The starting design is a 66-residue minibinder with two helices, modelled against [ribosomal protein bS18]-alanine N-acetyltransferase from an Oscillospiraceae bacterium.

Target sequence: MALFRTGRCGRVTVERLREEHLAGVADIEKACFSEPWSESALRLLLTDTALGFVALADDGSVASYVGMMTVADEGQITNVATHPDFQRQGYGSAALDGLLAFAAQNGIAEIFLEVRRSNEAARALYTSRGFESVGERKAFYRFPTEDAVIMKKCI

Starting binder sequence: QSFDALSSSEKKEALKKEMRELVSAYLDAAAAAFFEPTEARRRQLDELERELSRVRRKAREVEASQ

Helix 1 supplies most of the interface. At one end, the binder's K16 and R20 form salt bridges with the target's D73 and E74. In the middle, its V23, Y26 and L27 cover the target's M69, Q76, W37 and L44, and at the far end its F34 and F35 meet the target loop around E35 and P36. Helix 2 adds contacts with the target's L44, T49 and T70.

Every structure here, like every gain, loss or tie, is a computational estimate rather than a measurement. Each variant is built on the best design so far, the baseline, and compared with it. Mutated residues always belong to the binder, and the partners they touch to the target.

The first variant combines L27->F and F34->M on helix 1, where L27 rests on the target's W37 and F34 on its P36. Introduced into the binder, the pair lowers the predicted affinity. The variant cannot be placed reliably on the target, so no contacts explain the loss, and either mutation could be responsible.

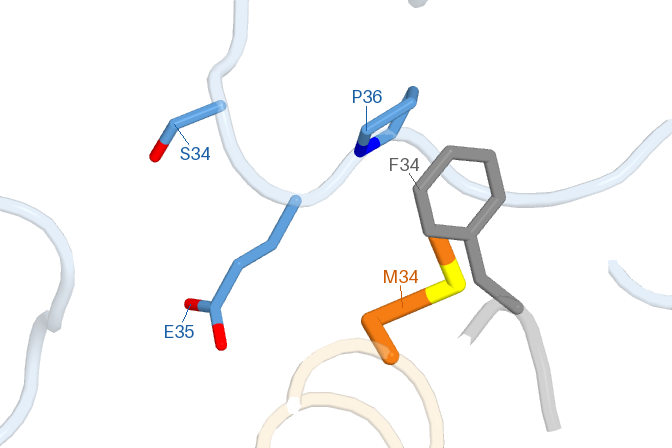
F34->M beside the target's S34, E35 and P36, with the old side chain in gray, the new one in orange and target residues in blue. Throughout, dashed lines are the polar contacts of just the one model drawn; only those that persist from model to model count as bonds in the text.

V23->Y enlarges a residue in the middle of helix 1 that lies against the target's M69 and Q76. The computed verdict is an impaired binder. Its pose is uncertain, but a tyrosine ring may simply be too large for the space valine fills against these strands.

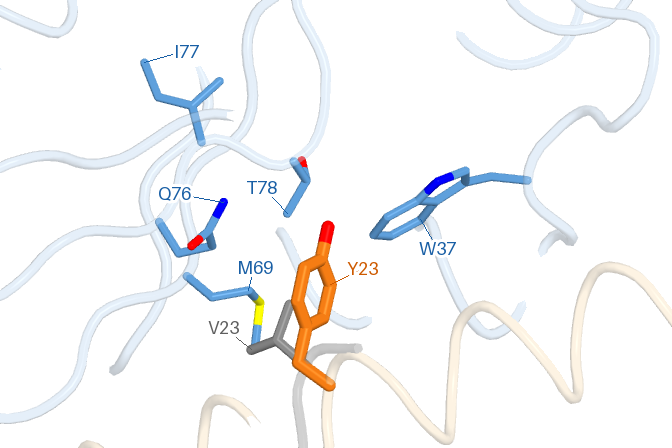
V23->Y with the target's W37, M69, Q76 and T78.

S24->E and A30->K put long, charged side chains at the margins of the contact. S24 only grazes the target's R137 and F140, and A30 its W37 and A41. Together they are predicted to hurt binding. No dependable pose emerges, and although lysine could be crowded where alanine fitted, the two effects cannot be separated.

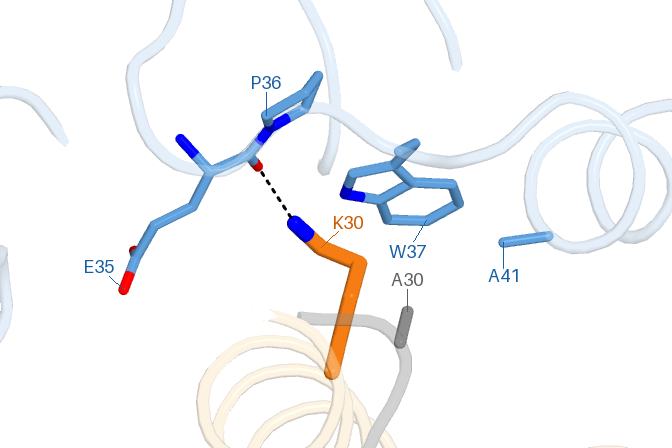
A30->K near the target's E35, P36, W37 and A41.

K16->H, M19->W, E49->G and S53->L involve both helices. K16 pairs with the target's D73 and lies along V71 and E74, while M19 also touches V71. On helix 2, E49 leans on the target's L44 and S53 brushes its T49. The set gives a far weaker predicted affinity, with no trustworthy placement. A lost positive charge, a bulky tryptophan and a helix-loosening glycine are all plausible causes.

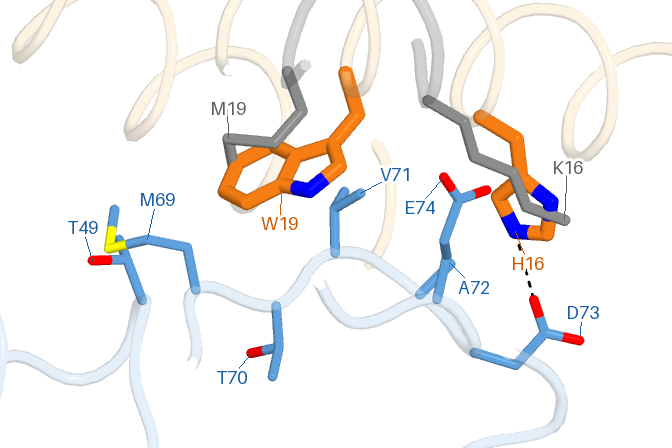
M19->W and K16->H along the target's T49 and M69 to E74.

L27->R, on its own, replaces the helix 1 leucine that rests on the target's W37. The modelled verdict is a greatly improved binder, and it becomes the baseline. Arginine keeps the W37 contact, reaches F140 and hydrogen bonds to the backbone of T78. The binder's R20, Y26 and F34 pick up contacts too. The site probably suits a long side chain that can lie against aromatic rings and still deliver a hydrogen-bond donor beyond them.

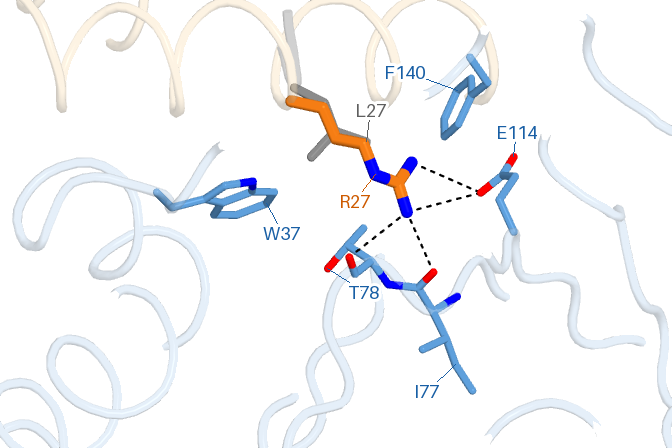
L27->R among the target's W37, I77, T78, E114 and F140.

Next come S24->D and F34->Y. In this baseline, S24 hydrogen bonds to the target's R137, and F34 sits against the target's K30, P36, W37 and S38. The pair is predicted to help binding, and both are carried forward. D24 turns the hydrogen bond into a salt bridge, while Y34 keeps much the same seat apart from W37. The binder's R27 slips off W37 and lies near the like-charged R137, so the aspartate may also ease that repulsion. The charge pair is the likelier explanation, though neither mutation is tested alone.

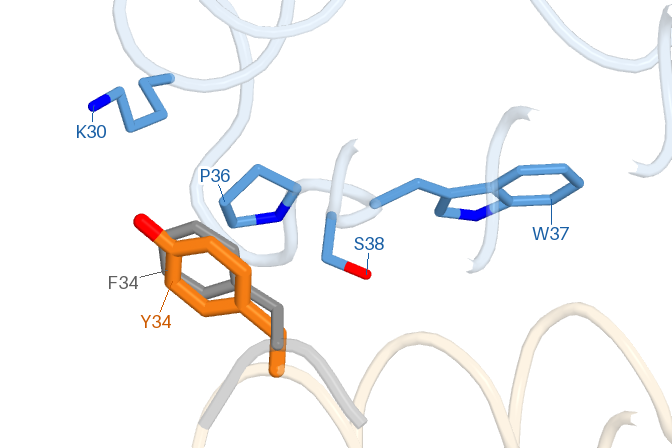
F34->Y against the target's K30, P36, W37 and S38.

Another variant combines R20->K, D24->E, Y26->A and E63->R. R20 and D24 form salt bridges with the target's E74 and R137. Y26 covers W37 and L44 and hydrogen bonds to the backbone of A41, and E63 on helix 2 skims A72. With these in place, predicted affinity falls sharply. Both salt bridges survive and R63 finds no lasting partner, but A26 retains only a faint touch on L44. Removing the tyrosine is the leading suspect, since it takes away a broad nonpolar surface and a hydrogen bond at once.

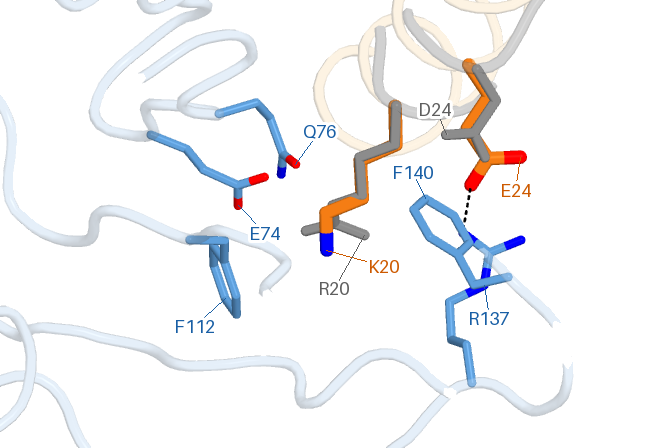
R20->K and D24->E with the target's E74, Q76, R137 and F140.

A31->K lengthens a helix 1 residue that touches the target's E35. The computed verdict is an equivalent binder, and the baseline stays. Lysine lies against E35 without forming a salt bridge, and contacts elsewhere are both gained and lost. An acidic neighbor evidently does not guarantee a benefit from added positive charge.

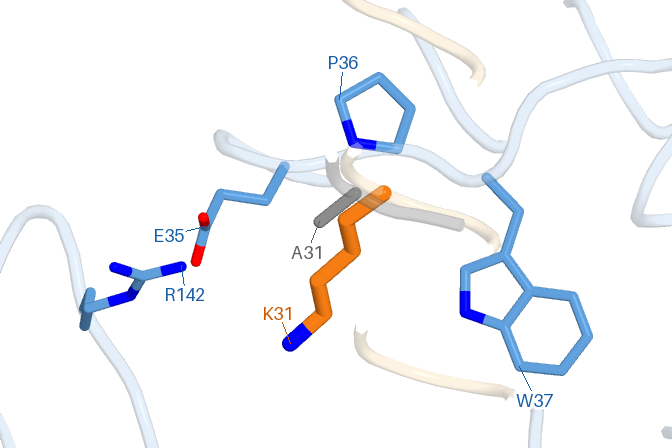
A31->K beside the target's E35, P36, W37 and R142.

R20->F and V23->A alter neighboring turns of helix 1, where R20 pairs with the target's E74 and touches Q76, and V23 meets M69. The combination is predicted to hurt binding. F20 still touches Q76 and A23 still reaches M69, but the salt bridge is gone. That loss probably matters, although the smaller alanine may also fill its space less well.

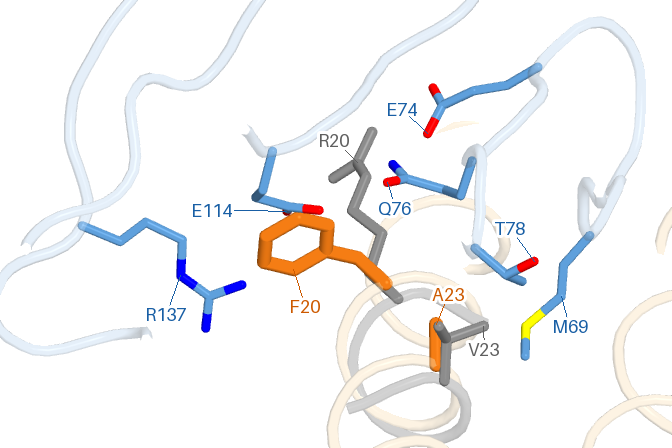
R20->F and V23->A over the target's M69, E74 and Q76.

K16->L changes only the helix 1 lysine that pairs with the target's D73 and lies along E74. Introduced alone, it severely compromises the predicted affinity, and the binder no longer has a well-defined pose. Leucine offers nothing to these acidic residues, which suggests that the positive charge anchors this end of the helix. The large drop in the earlier variant containing K16->H fits that reading.

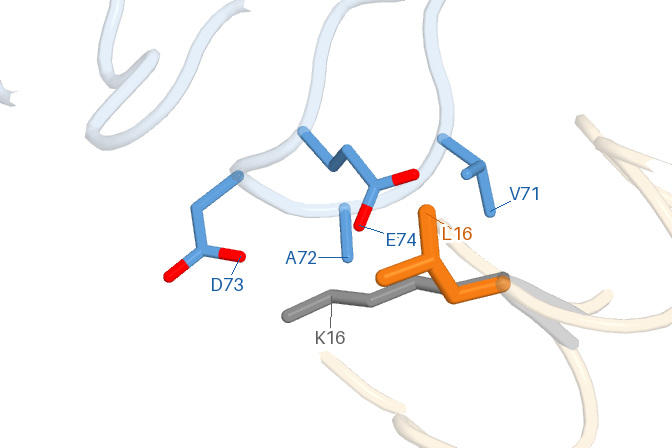
K16->L, laid onto the baseline's pose, with the target's V71, A72, D73 and E74.

Y26->I and L52->Y change residues on opposite helices that share the target's L44. Y26 also touches W37 and bonds to the A41 backbone, and L52 also touches M69. The modelled verdict is an impaired binder. I26 contacts W37 and M69, while Y52 spreads over the target's T49, M69 and V71 and bonds to the T70 backbone. These additions apparently do not make up for both positions leaving L44 and for the missing bond to A41.

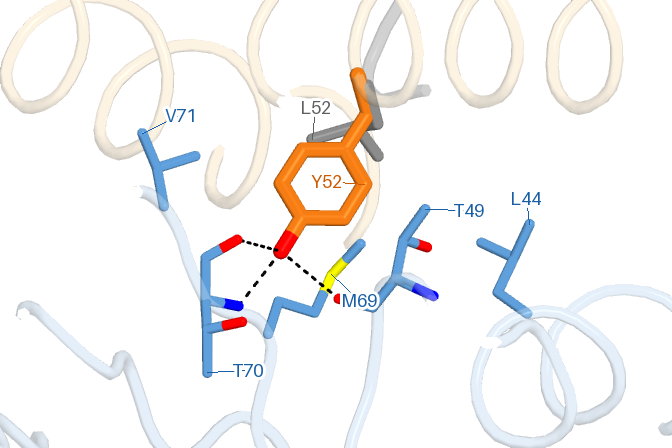
L52->Y among the target's L44, T49, M69, T70 and V71.

M19->N, A31->K, S53->A and R56->K arrive together. M19 lies across the target's M69, T70 and V71, and A31 touches E35. On helix 2, S53 brushes the target's T49, and R56 rests on it while hydrogen bonding to T70. The set is predicted to help binding and becomes the baseline. N19 keeps only V71, K31 and A53 keep the same neighbors, and K56 bonds to both the side chain and the backbone of T70. The binder's R27 also regains W37. A31->K was neutral alone, so the gain may come from a smaller residue 19 and a better-placed donor at 56, but no mutation can be singled out.

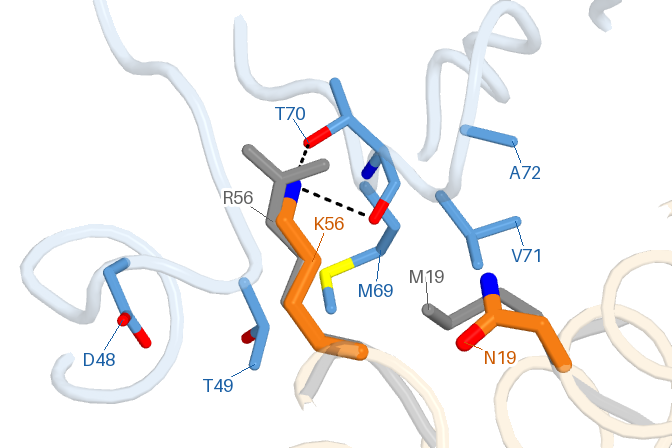
R56->K and M19->N near the target's T49, M69, T70 and V71.

E63->I alters a residue near the end of helix 2 that now rests on the target's A72. The predicted affinity is conserved, and the mutation is not kept. Isoleucine makes the same contact, so this peripheral spot seems to need neither the charge nor a more hydrophobic side chain.

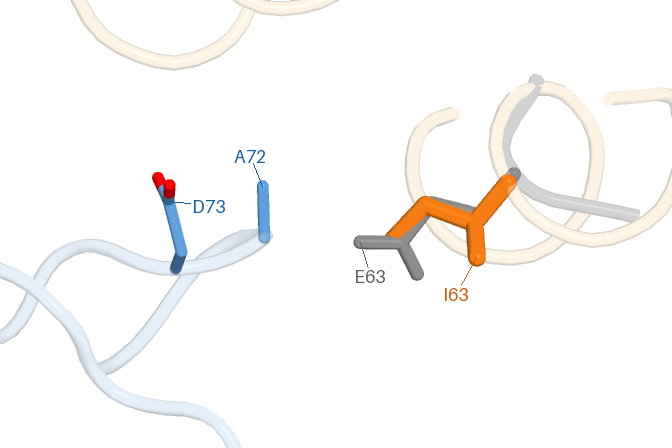
E63->I beside the target's A72 and D73.

The next variant carries N19->Y, K31->R, F35->L and E49->D. N19 touches the target's V71, K31 and F35 both touch its E35, and E49 touches its L44. The computed verdict is an impaired binder. Y19 spreads across M69, T70 and V71 and bonds to the backbones of the target's T49 and T70, and D49 adds its own hydrogen bond to that T49. R31 stays on E35, but L35 lets go, and the binder's K16 loses V71. The added contacts do not explain the decline, though bulk at 19 might disturb the nearby lysine.

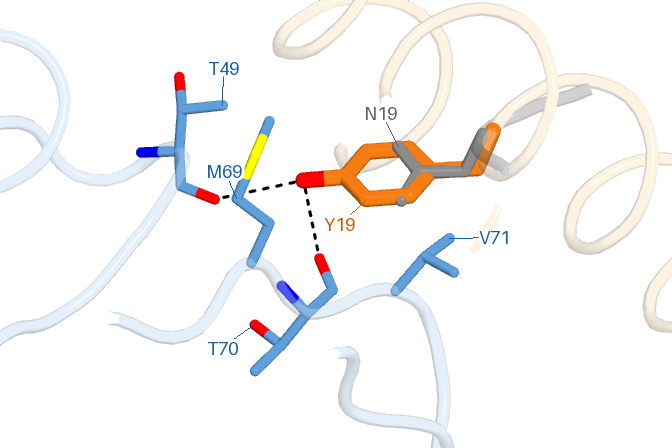
N19->Y with the target's T49, M69, T70 and V71.

E49->T shortens and neutralizes the helix 2 residue leaning on the target's L44. It is predicted neither to help nor to hurt binding, and the baseline stands. Threonine keeps the L44 contact, suggesting that the glutamate's charge contributes little.

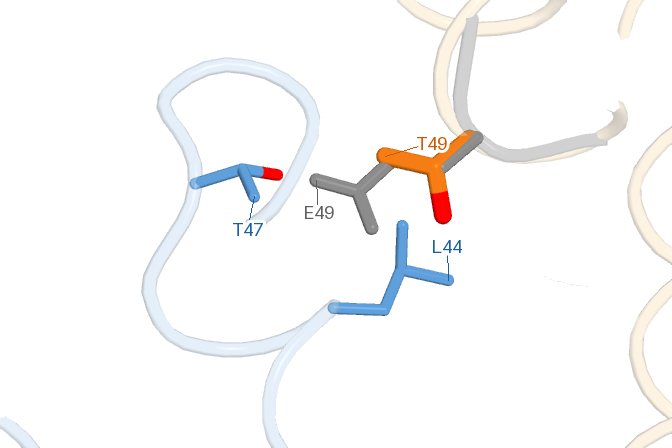
E49->T next to the target's L44 and T47.

R42->E reverses the charge of a helix 2 residue with no lasting partner on the target. The modelled affinity is essentially unchanged, so it is not adopted. E42 hydrogen bonds to the target's S40 and the binder's K31 forms a salt bridge with E35, while its R27 loses W37. These changes may offset one another, or the new polar contacts may be too exposed to count.

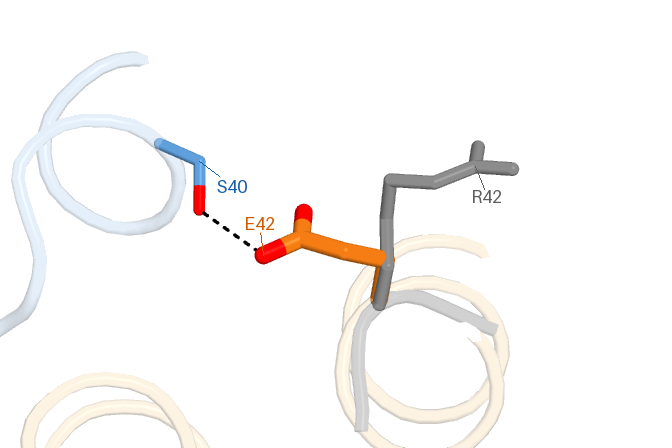
R42->E and the target's S40.

R42->E is also tried alongside E21->D on helix 1. Neither original residue holds a steady contact with the target. The computed verdict is an equivalent binder, and neither is kept. E42 again finds S40 and D21 stays out of the interface, so shortening that side chain appears to make no difference.

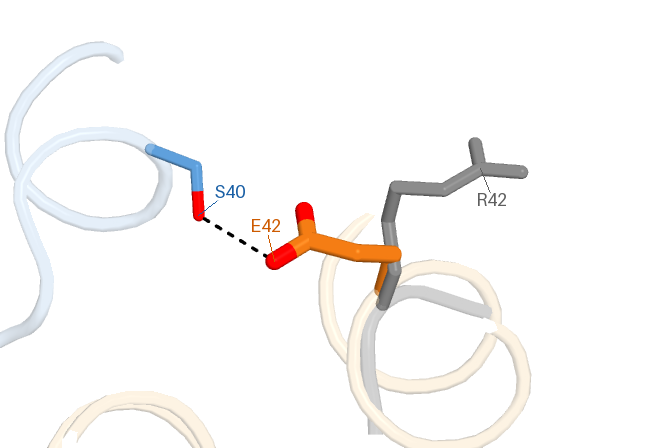
R42->E, in the variant with E21->D, beside the target's S40.

A32->I and F35->A sit at the far end of helix 1, where A32 has no regular partner and F35 touches the target's E35. The pair is predicted to leave binding about the same and is not carried forward. Neither new residue engages the target, and the binder's Y26, A30 and Y34 each shed a contact. The ring at 35 therefore looks dispensable.

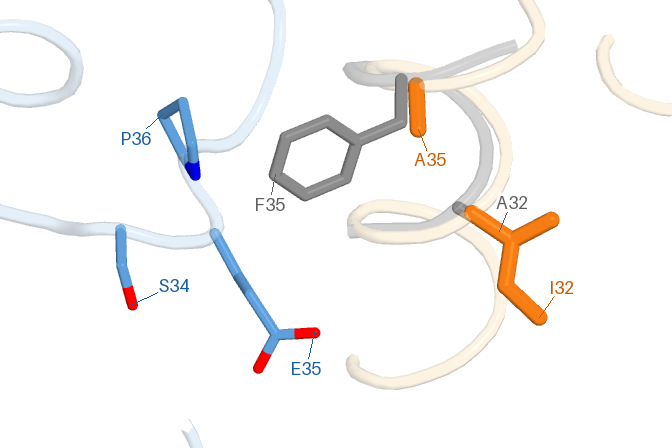
F35->A and A32->I near the target's S34, E35 and P36.

Y26->F, A33->V, Y34->F and A59->I make the interface more hydrophobic. Y26 covers the target's W37, A41 and L44 and bonds to the A41 backbone, and Y34 sits on the target's K30 and P36 to S38. A33 lightly touches S38, as A59 on helix 2 does V71 and A72. The set compromises the predicted affinity. Both rings keep their neighbors, F26 adds M69, and V33 and I59 make firmer contact, but the bond to A41 disappears. Every variant that replaces Y26 loses this bond and fares worse, which points to the hydroxyl, although each carries other mutations.

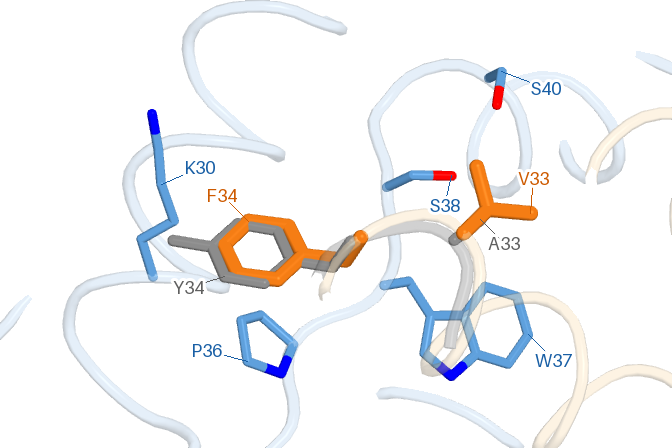
Y34->F and A33->V against the target's K30, P36, W37, S38 and S40.

The best design overall carries M19->N, S24->D, L27->R, A31->K, F34->Y, S53->A and R56->K. It is predicted to bind far better than the starting design, and its interface is modelled with confidence.

Final binder sequence: QSFDALSSSEKKEALKKENRELVDAYRDAAKAAYFEPTEARRRQLDELERELARVKRKAREVEASQ

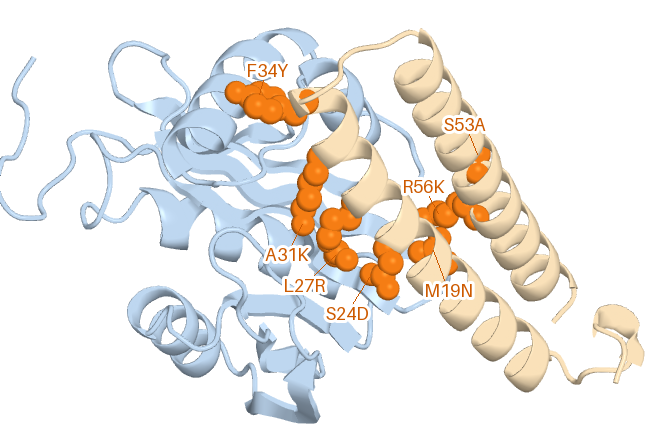
The whole final complex, with the target in pale blue, the binder in pale orange and the side chains that differ from the start as orange spheres.

The predictions favor a binder that matches the target's charges along helix 1 and covers its patch around W37 and L44. The best-supported choices, each tested alone, are lysine at binder position 16 for the target's D73 and arginine at 27, which in the final model lies against W37 and F140 and forms a salt bridge with E114. Evidence from combined mutations supports a positive residue at 20 for E74, aspartate at 24 for R137, and tyrosine at 26, with its ring on W37 and L44 and its hydroxyl at the A41 backbone. The favored design also has a compact valine at 23, an aromatic ring at 34 on P36, leucine at 52 against L44 and M69, and lysine at 56 donating hydrogen bonds to T70.

The models argue against removing the positive charge at binder position 16 or placing a large ring at 23 and, less directly, against bulk at 19 or trading polar anchors for more hydrophobic contact. Binder positions 21, 31, 32, 35, 42, 49 and 63 accept some substitutions with little predicted effect, and none of the extra contacts made at the rim brings a computed gain on its own.